The target is a Roadblock/LAMTOR2 domain-containing protein from a bacterium, and the binder is a nanobody. Residues are numbered sequentially along each chain as shown.

Target sequence: MMKEVLERINSISGVKGSMVVGKDGIIIESSALSSVDSDLLAAMVAKVGKEMEERINARKNFMVTVNGEGGIILFGVEEDFILAVIARKDANIGGLRLEIKKGIEKIKEELG

Starting binder sequence, the first baseline: EVQLVESGGGLVQAGGSLRLSCVASGITVGEDLLAWYRQPPGNERDWVATILLSVILYADSVKGRFTVSRDNAKNTLYLQMNSLEPEDTATYYCWDLFTEIWGQGTLVTVSS

Predicted structure:
């Protein structure tokens, strides 16, 4: 269940919220993003993902990390979806990347 | 402390142009998801444009007429508004994803 994956990710220290987004930028599932325009974030990660696929001629899935002064955005771009996470600056990026990879695999099993 | 301060609003005739500024402190503009919103008189706040990294999304109603840019040295986000129409009349706000902070807004009035 996608919701369960998102809830597990949200339990990680520093995470502010998470979502599963279609490659067209439409939210499939979201969790804990109540004070954020989640549609706007979803559209943006989809657009960034598409432009990066085109720029690097990507043949495989990849992860984008935006590590800013105010916080962190991480999103994994898959063939059929994107898993995106917003976190505080102090989040453990390495641990978060691992949990995102695990979550992606579980979502792929559910879609597959 | 994070602050967003909009400026550049004013009265302009239809067909005219105006450039809005959003000066940020406490965050780095180039490392954040920032957005422009607007609130027409008596209406709800509407999304205008969003920037993350070098990727920009626009609402259909402003695409081709409005351009977002930034100056990292001044930590400032810009909204260049061209071919203004009376329906562009609104208070324009800058918004930051990580802090969820809004600026105070700058009023744009487009006369026919």

All structures and binding outcomes described here come out of computation; none has been measured at the bench.

The first design carries the mutation L57T in CDR2. It is predicted to be neutral. In the baseline, the binder's L57 lies against A43, M44 and K47 on a target helix. T57 is smaller and partly polar; it keeps M44 and K47 but gives up A43. The likely reading is that this edge of the helix tolerates a modest loss of greasy surface. The baseline is unchanged.

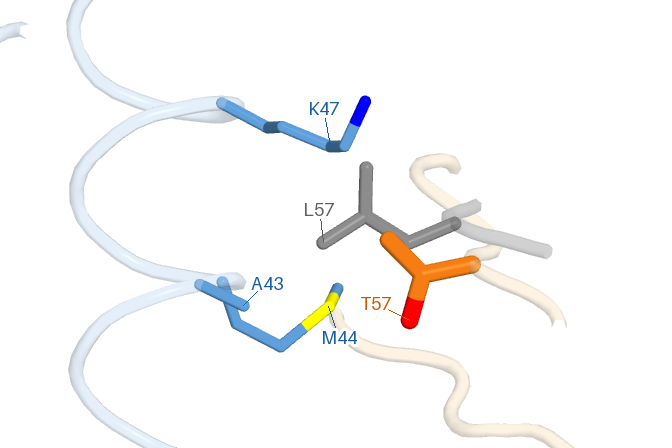
Close-up of L57T, with the old side chain in gray, the new one in orange and the target's A43, M44 and K47 in blue. Each close-up shows one of several predicted models, with close polar atoms joined by dashes; some don't hold up in repeat predictions, and the text doesn't count them.

V55R, also in CDR2, is next. This design scores far below the baseline in predicted binding. V55 is a compact side chain nestled against the target's M44, K47, V48 and E51, all on one helix. With R55 the model no longer settles on a reliable placement, so there are no new contacts to read. Arginine's much greater size is a plausible cause, since it must fit where a small valine sat. V55 stays.

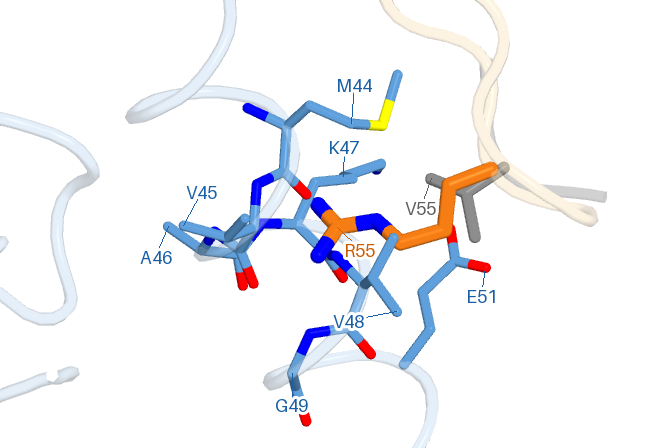
Close-up of V55R, laid onto the earlier design's pose, with the target's M44, V45, A46, K47, V48, G49 and E51.

The next mutation is I27L, in CDR1, and it is predicted to be neutral. I27 sits at the rim of the interface, only grazing the target's E69 and G70; L27 grazes E69 alone. Isoleucine and leucine are similar in size and equally nonpolar, which probably explains why so little changes. The baseline keeps I27.

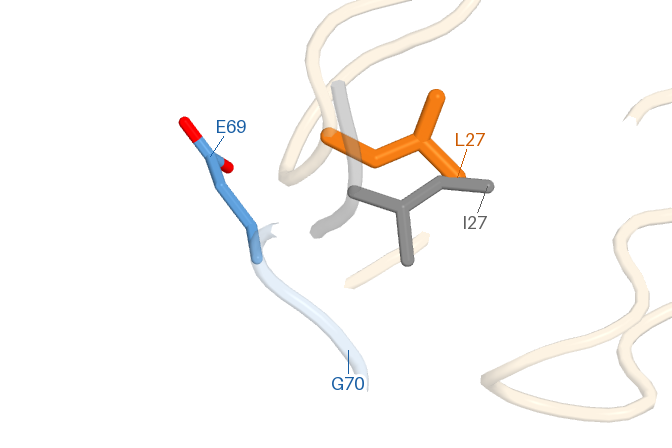
Close-up of I27L, with the target's E69 and G70.

A double mutant follows: L52F in CDR2 with L97S in CDR3. The pair is predicted to be strongly deleterious. In the baseline, L52 fills a greasy patch made by the target's M44, V66 and I73, while L97 rests on the target's I86. Neither replacement can be placed with confidence. F52 is bulkier than leucine and S97 is smaller and polar, so either could disturb a nonpolar contact, but nothing here separates them. Neither is carried forward.

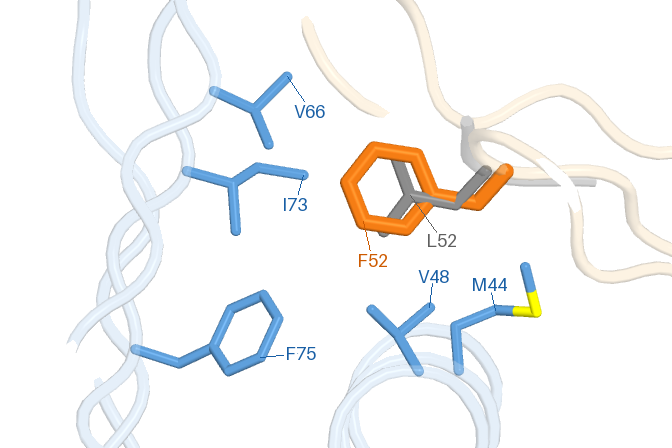
Close-up of L52F, with the target's M44, V48, V66, I73 and F75.

The same two positions change again in the next design, now as L52P and L97F. It too scores far below the baseline. The starting contacts are as before, L52 on M44, V66 and I73 and L97 on I86, and again the model gives no dependable position for either new residue. Proline restricts the backbone and is a poor stand-in for a flexible leucine, which may contribute; the share owed to F97 remains unknown. Both leucines stay.

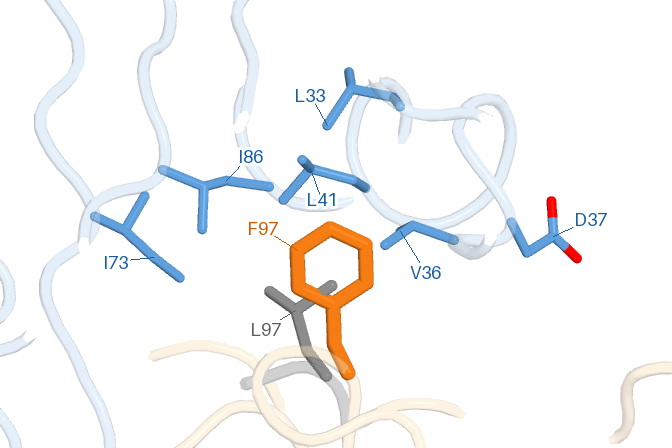
Close-up of L97F, laid onto the earlier design's pose, with the target's L33, V36, D37, L41, I73 and I86.

Next come E31L in CDR1 and V55A in CDR2, together. This design scores above the baseline. E31 had been resting on the target's G68; L31 makes only light contact with V66, N67 and G68. A55 keeps K47 and V48 but drops M44 and E51. Nearby, the binder's D32 now touches G68 and hydrogen-bonds to the backbone of E69 and G70, while L97 loses I86. Removing a negative charge near the target's acidic E69 may help, but the two mutations are not tested apart. Both L31 and A55 enter the new baseline.

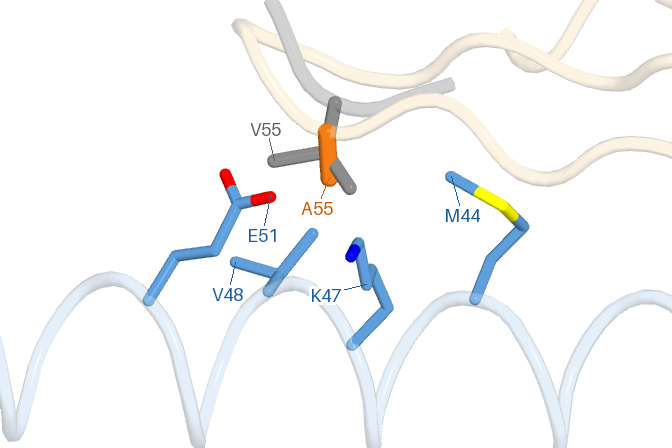
Close-up of V55A, with the target's M44, K47, V48 and E51.

T50A, in CDR2, is tried on that baseline and is predicted to be beneficial. T50 touches the target's L40 and M44, both nonpolar helix residues; the smaller A50 keeps only L40. Elsewhere, I27 gains a backbone hydrogen bond to E69 and D32 lets go of G68. Fewer direct contacts with a better outcome suggests that a small, nonpolar side chain suits this greasy surface better than one bearing a hydroxyl. A50 is carried forward.

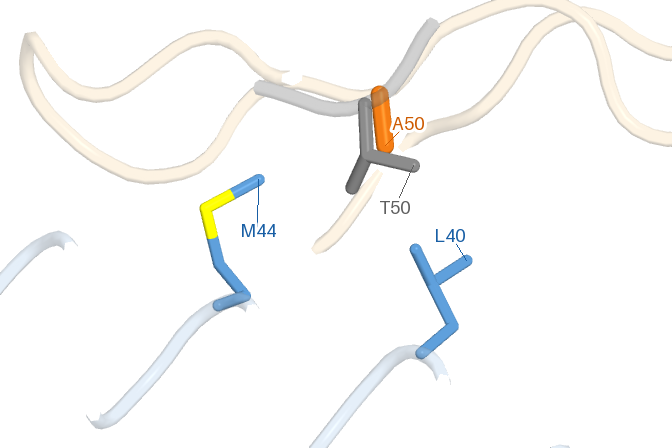
Close-up of T50A, with the target's L40 and M44.

The next design pairs L33F in CDR1 with W95F in CDR3, and it scores above the baseline. L33 lies on the target's L40, L41 and M44; F33 holds L41 and M44. W95 only brushed D37 and L40, and F95 has no lasting contact. Around them, E100 forms a salt bridge with the target's K16 and T99 reaches G70, though I27 loses its backbone hydrogen bond to E69 and D46 comes near the like-charged D37. An aromatic ring at 33 plausibly suits the nonpolar helix, but the credit cannot be divided. F33 and F95 both join the baseline.

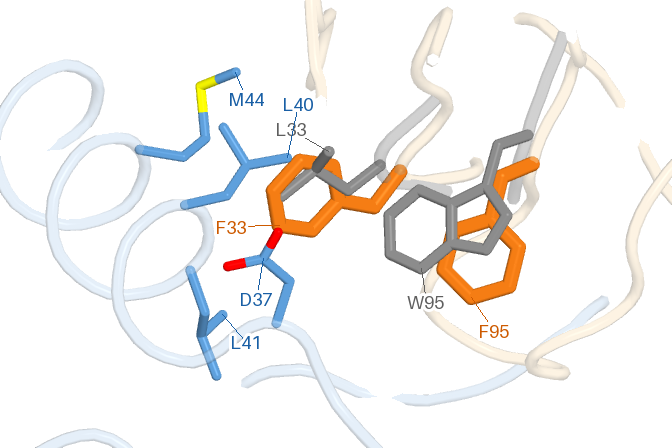
Close-up of L33F and W95F, with the target's D37, L40, L41 and M44.

L57T now returns, this time alongside S54R, also in CDR2. The pair is predicted to be deleterious. S54 had been hydrogen-bonded to the target's E51, whereas R54 ends up close to the target's R55, positive beside positive. T57 retains M44 but loses A43 and K47. Some contacts improve, with F33 reaching I73, Y37 reaching L40 and L52 reaching V66, while L52 leaves V48. The repulsion at R54 is a reasonable suspect, especially as L57T alone was neutral in the starting binder, but that was a different background. S54 and L57 remain.

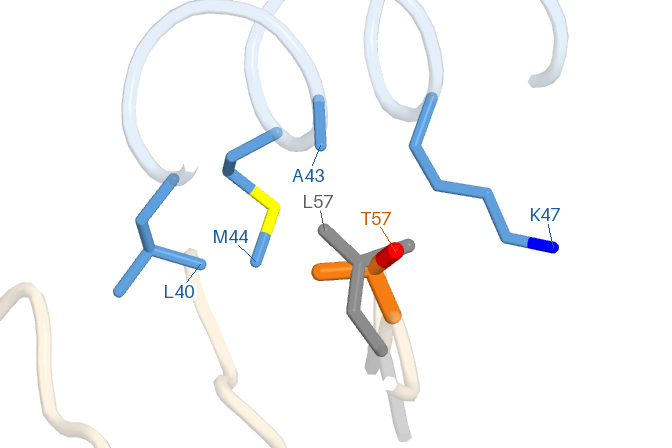
Close-up of L57T, with the target's L40, A43, M44 and K47.

D32N, in CDR1, is a single mutation and scores above the baseline. D32 had hydrogen-bonded to the backbone of the target's E69 and G70. N32 keeps the bond to E69's backbone, gives up the one to G70, and lies against E69 itself. L31 now also touches E69 and F33 reaches I73, while L53 loses V66 and both F98 and T99 lose G70. The likely gain is electrostatic: asparagine can still hydrogen-bond but no longer sets a negative charge beside the acidic E69. N32 becomes part of the baseline.

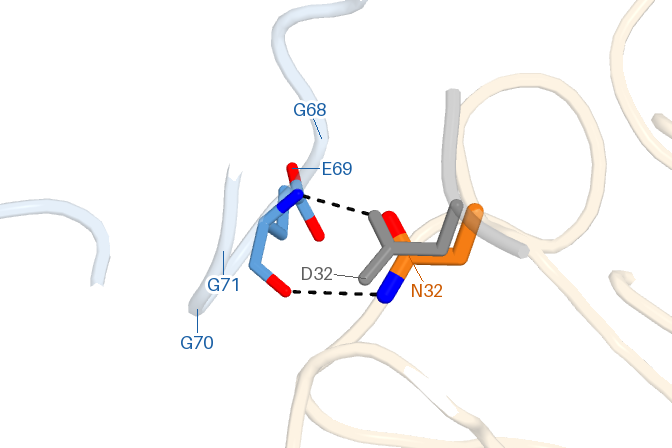
Close-up of D32N, with the target's G68, E69, G70 and G71.

Position 27 changes again with I27H, which is predicted to be strongly deleterious. I27 merely skims the target's E69, and H27 actually sits more firmly against it. Its neighbours shift, however: N32 trades its hydrogen bond to E69's backbone for one to G70's and no longer lies against E69, and F33 loses L40. L31 gains a backbone-to-backbone hydrogen bond with E69, and F98 meets G70. A more polar side chain may be unwelcome here, though the contacts alone do not account for so large a drop. I27 stays.

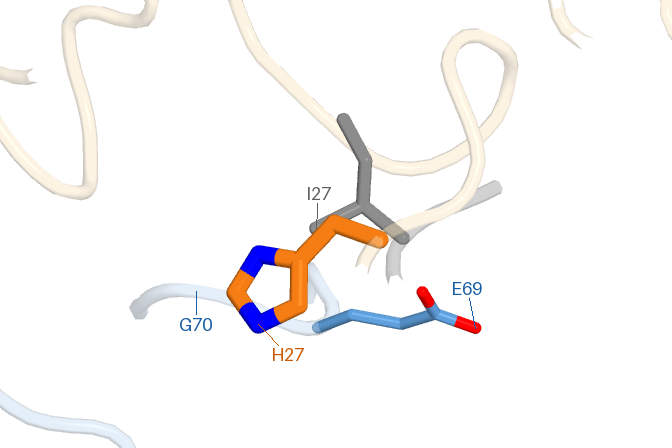
Close-up of I27H, with the target's E69 and G70.

The next design combines G26W in CDR1 with L52Y in CDR2, and it scores far below the baseline. Both G26 and W26 only skim the target's E69. Y52 keeps L52's contacts with M44 and V66 and even adds I73. The losses fall on CDR1, where L31 and N32 both come away from E69, including N32's hydrogen bond to its backbone; F98 gains G70. Both replacements are much larger than the originals, so crowding is a fair guess, but which one matters more is unresolved. G26 and L52 remain.

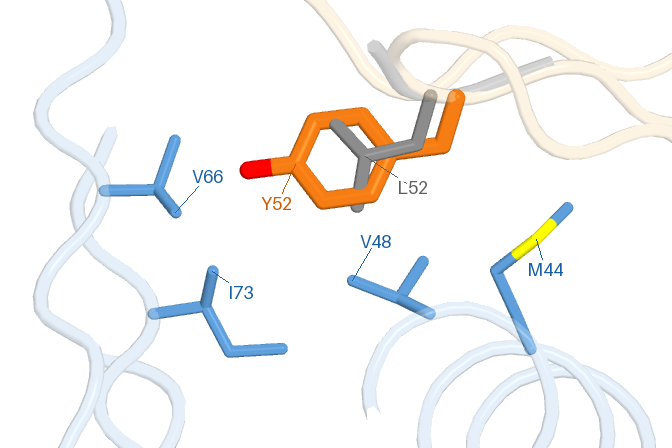
Close-up of L52Y, with the target's M44, V48, V66 and I73.

I27K in CDR1 and L53Y in CDR2 come next, and together they are predicted to be strongly deleterious. K27 grazes E69 much as I27 did. L53, which lightly touches the target's V48, M52 and V66, becomes a Y53 that rests on V66 and hydrogen-bonds to the backbone of N67. Yet N32 loses both its contacts with E69, and F33 loses L40, while F98 gains G70. The new tyrosine contacts evidently do not rescue the design, and a charged residue at 27 may be part of the trouble. The baseline keeps both originals.

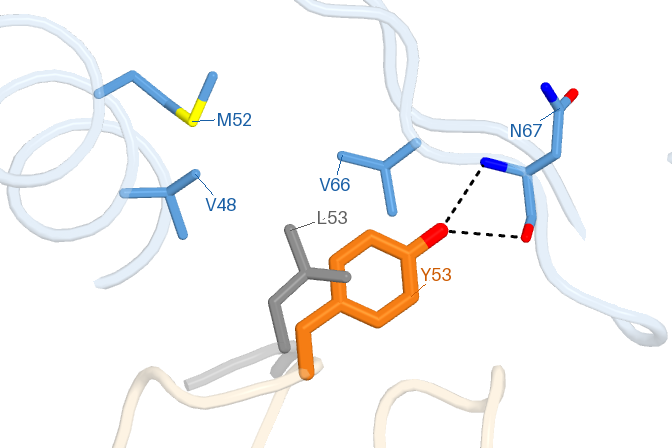
Close-up of L53Y, with the target's V48, M52, V66 and N67.

F33Y in CDR1 and L52I in CDR2 form the next pair, and the result scores far below the baseline. F33 is surrounded by the target's L40, L41, M44 and I73, and L52 lies on M44 and V66. Neither Y33 nor I52 receives a trustworthy placement. Tyrosine brings a polar hydroxyl into wholly nonpolar surroundings, a possible cause, though the part played by I52 cannot be separated out. F33 and L52 stay.

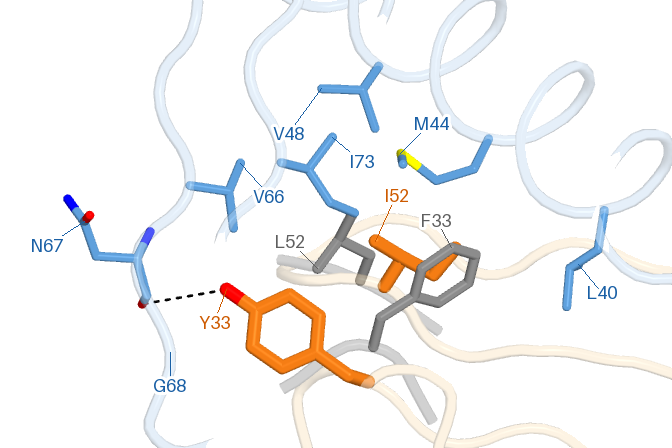
Close-up of F33Y and L52I, with the target's L40, M44, V48, V66, N67, G68 and I73.

L31R, in CDR1, is predicted to be neutral. L31 rests on the target's E69. R31 does too, and adds a salt bridge with E69 and a hydrogen bond to the backbone of N67. Opposite charges suit each other, but the cost of taking a charged side chain out of water may cancel the benefit. L31 is retained.

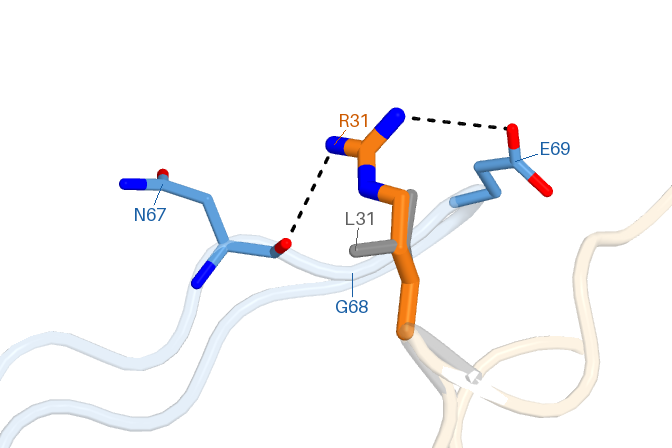
Close-up of L31R, with the target's N67, G68 and E69.

The last design carries I27R, in CDR1, and is predicted to be strongly deleterious. R27 lies against the target's E69, where I27 only skimmed it. L53 gains V66 and F98 gains G70, but N32 again loses its hydrogen bond and contact at E69, and F33 again loses L40. Attraction between opposite charges is apparently not enough here; a nonpolar residue seems to fit this position better. I27 stays.

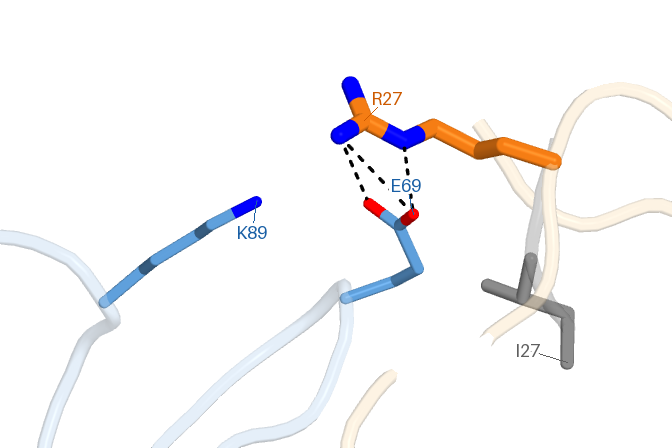
Close-up of I27R, with the target's E69 and K89.

The best design is therefore the baseline set by D32N. It carries E31L, D32N, L33F, T50A, V55A and W95F, and is predicted to bind far better than the starting binder.

Final binder sequence: EVQLVESGGGLVQAGGSLRLSCVASGITVGLNFLAWYRQPPGNERDWVAAILLSAILYADSVKGRFTVSRDNAKNTLYLQMNSLEPEDTATYYCFDLFTEIWGQGTLVTVSS

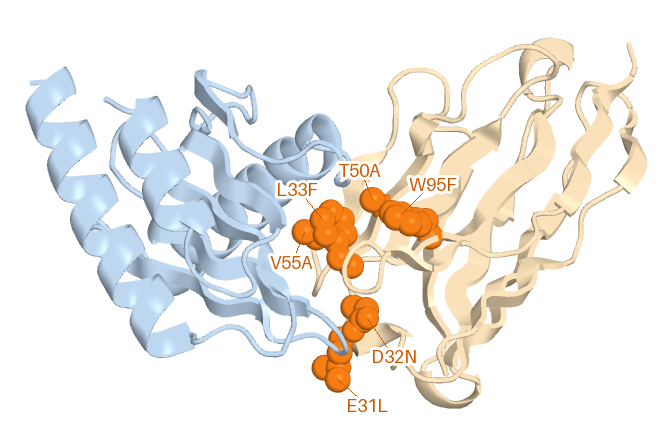
The whole final complex, with the target in pale blue, the binder in pale orange and the side chains that differ from the start shown as orange spheres.

What this target wants, according to the predictions, is a greasy centre with a carefully polar edge. The centre is the target helix bearing L40, L41, M44, K47 and V48, along with V66 and I73 on the neighbouring strands. Against it, the predictions favor phenylalanine at 33, leucine at 52, and small nonpolar alanines at 50 and 55. Arginine at 55 fares very badly. Every replacement tried at 52 (F, P, Y and I) sits in a design that fails badly, but always with a partner mutation, so keeping leucine is prudent rather than proven. The same caution covers L97, F33 against tyrosine, and the benefits of A55 and F95. At 57, leucine and threonine look interchangeable in the starting binder.

At the edge, around the target's E69, the predictions favor asparagine at 32, which hydrogen-bonds without adding negative charge. Position 31 accepts leucine or arginine about equally. Position 27 should stay nonpolar: leucine is neutral, while histidine and arginine are each strongly unfavorable alone, and lysine appears in a failed pair. In all three of those designs N32 loses its hold on E69 and F33 loses L40.

Other polar contacts are worth preserving: T28 with E69, Y37 with D37, S54 with E51, and E100 with K16. In CDR3, F98 combines a backbone hydrogen bond to K16 with nonpolar contact along G71, I72 and I73. What to avoid is bulk or charge pressed against the helix, positive charge near the target's R55, and judging a mutation by its own contacts alone, since several that gain contacts are still predicted to weaken the whole.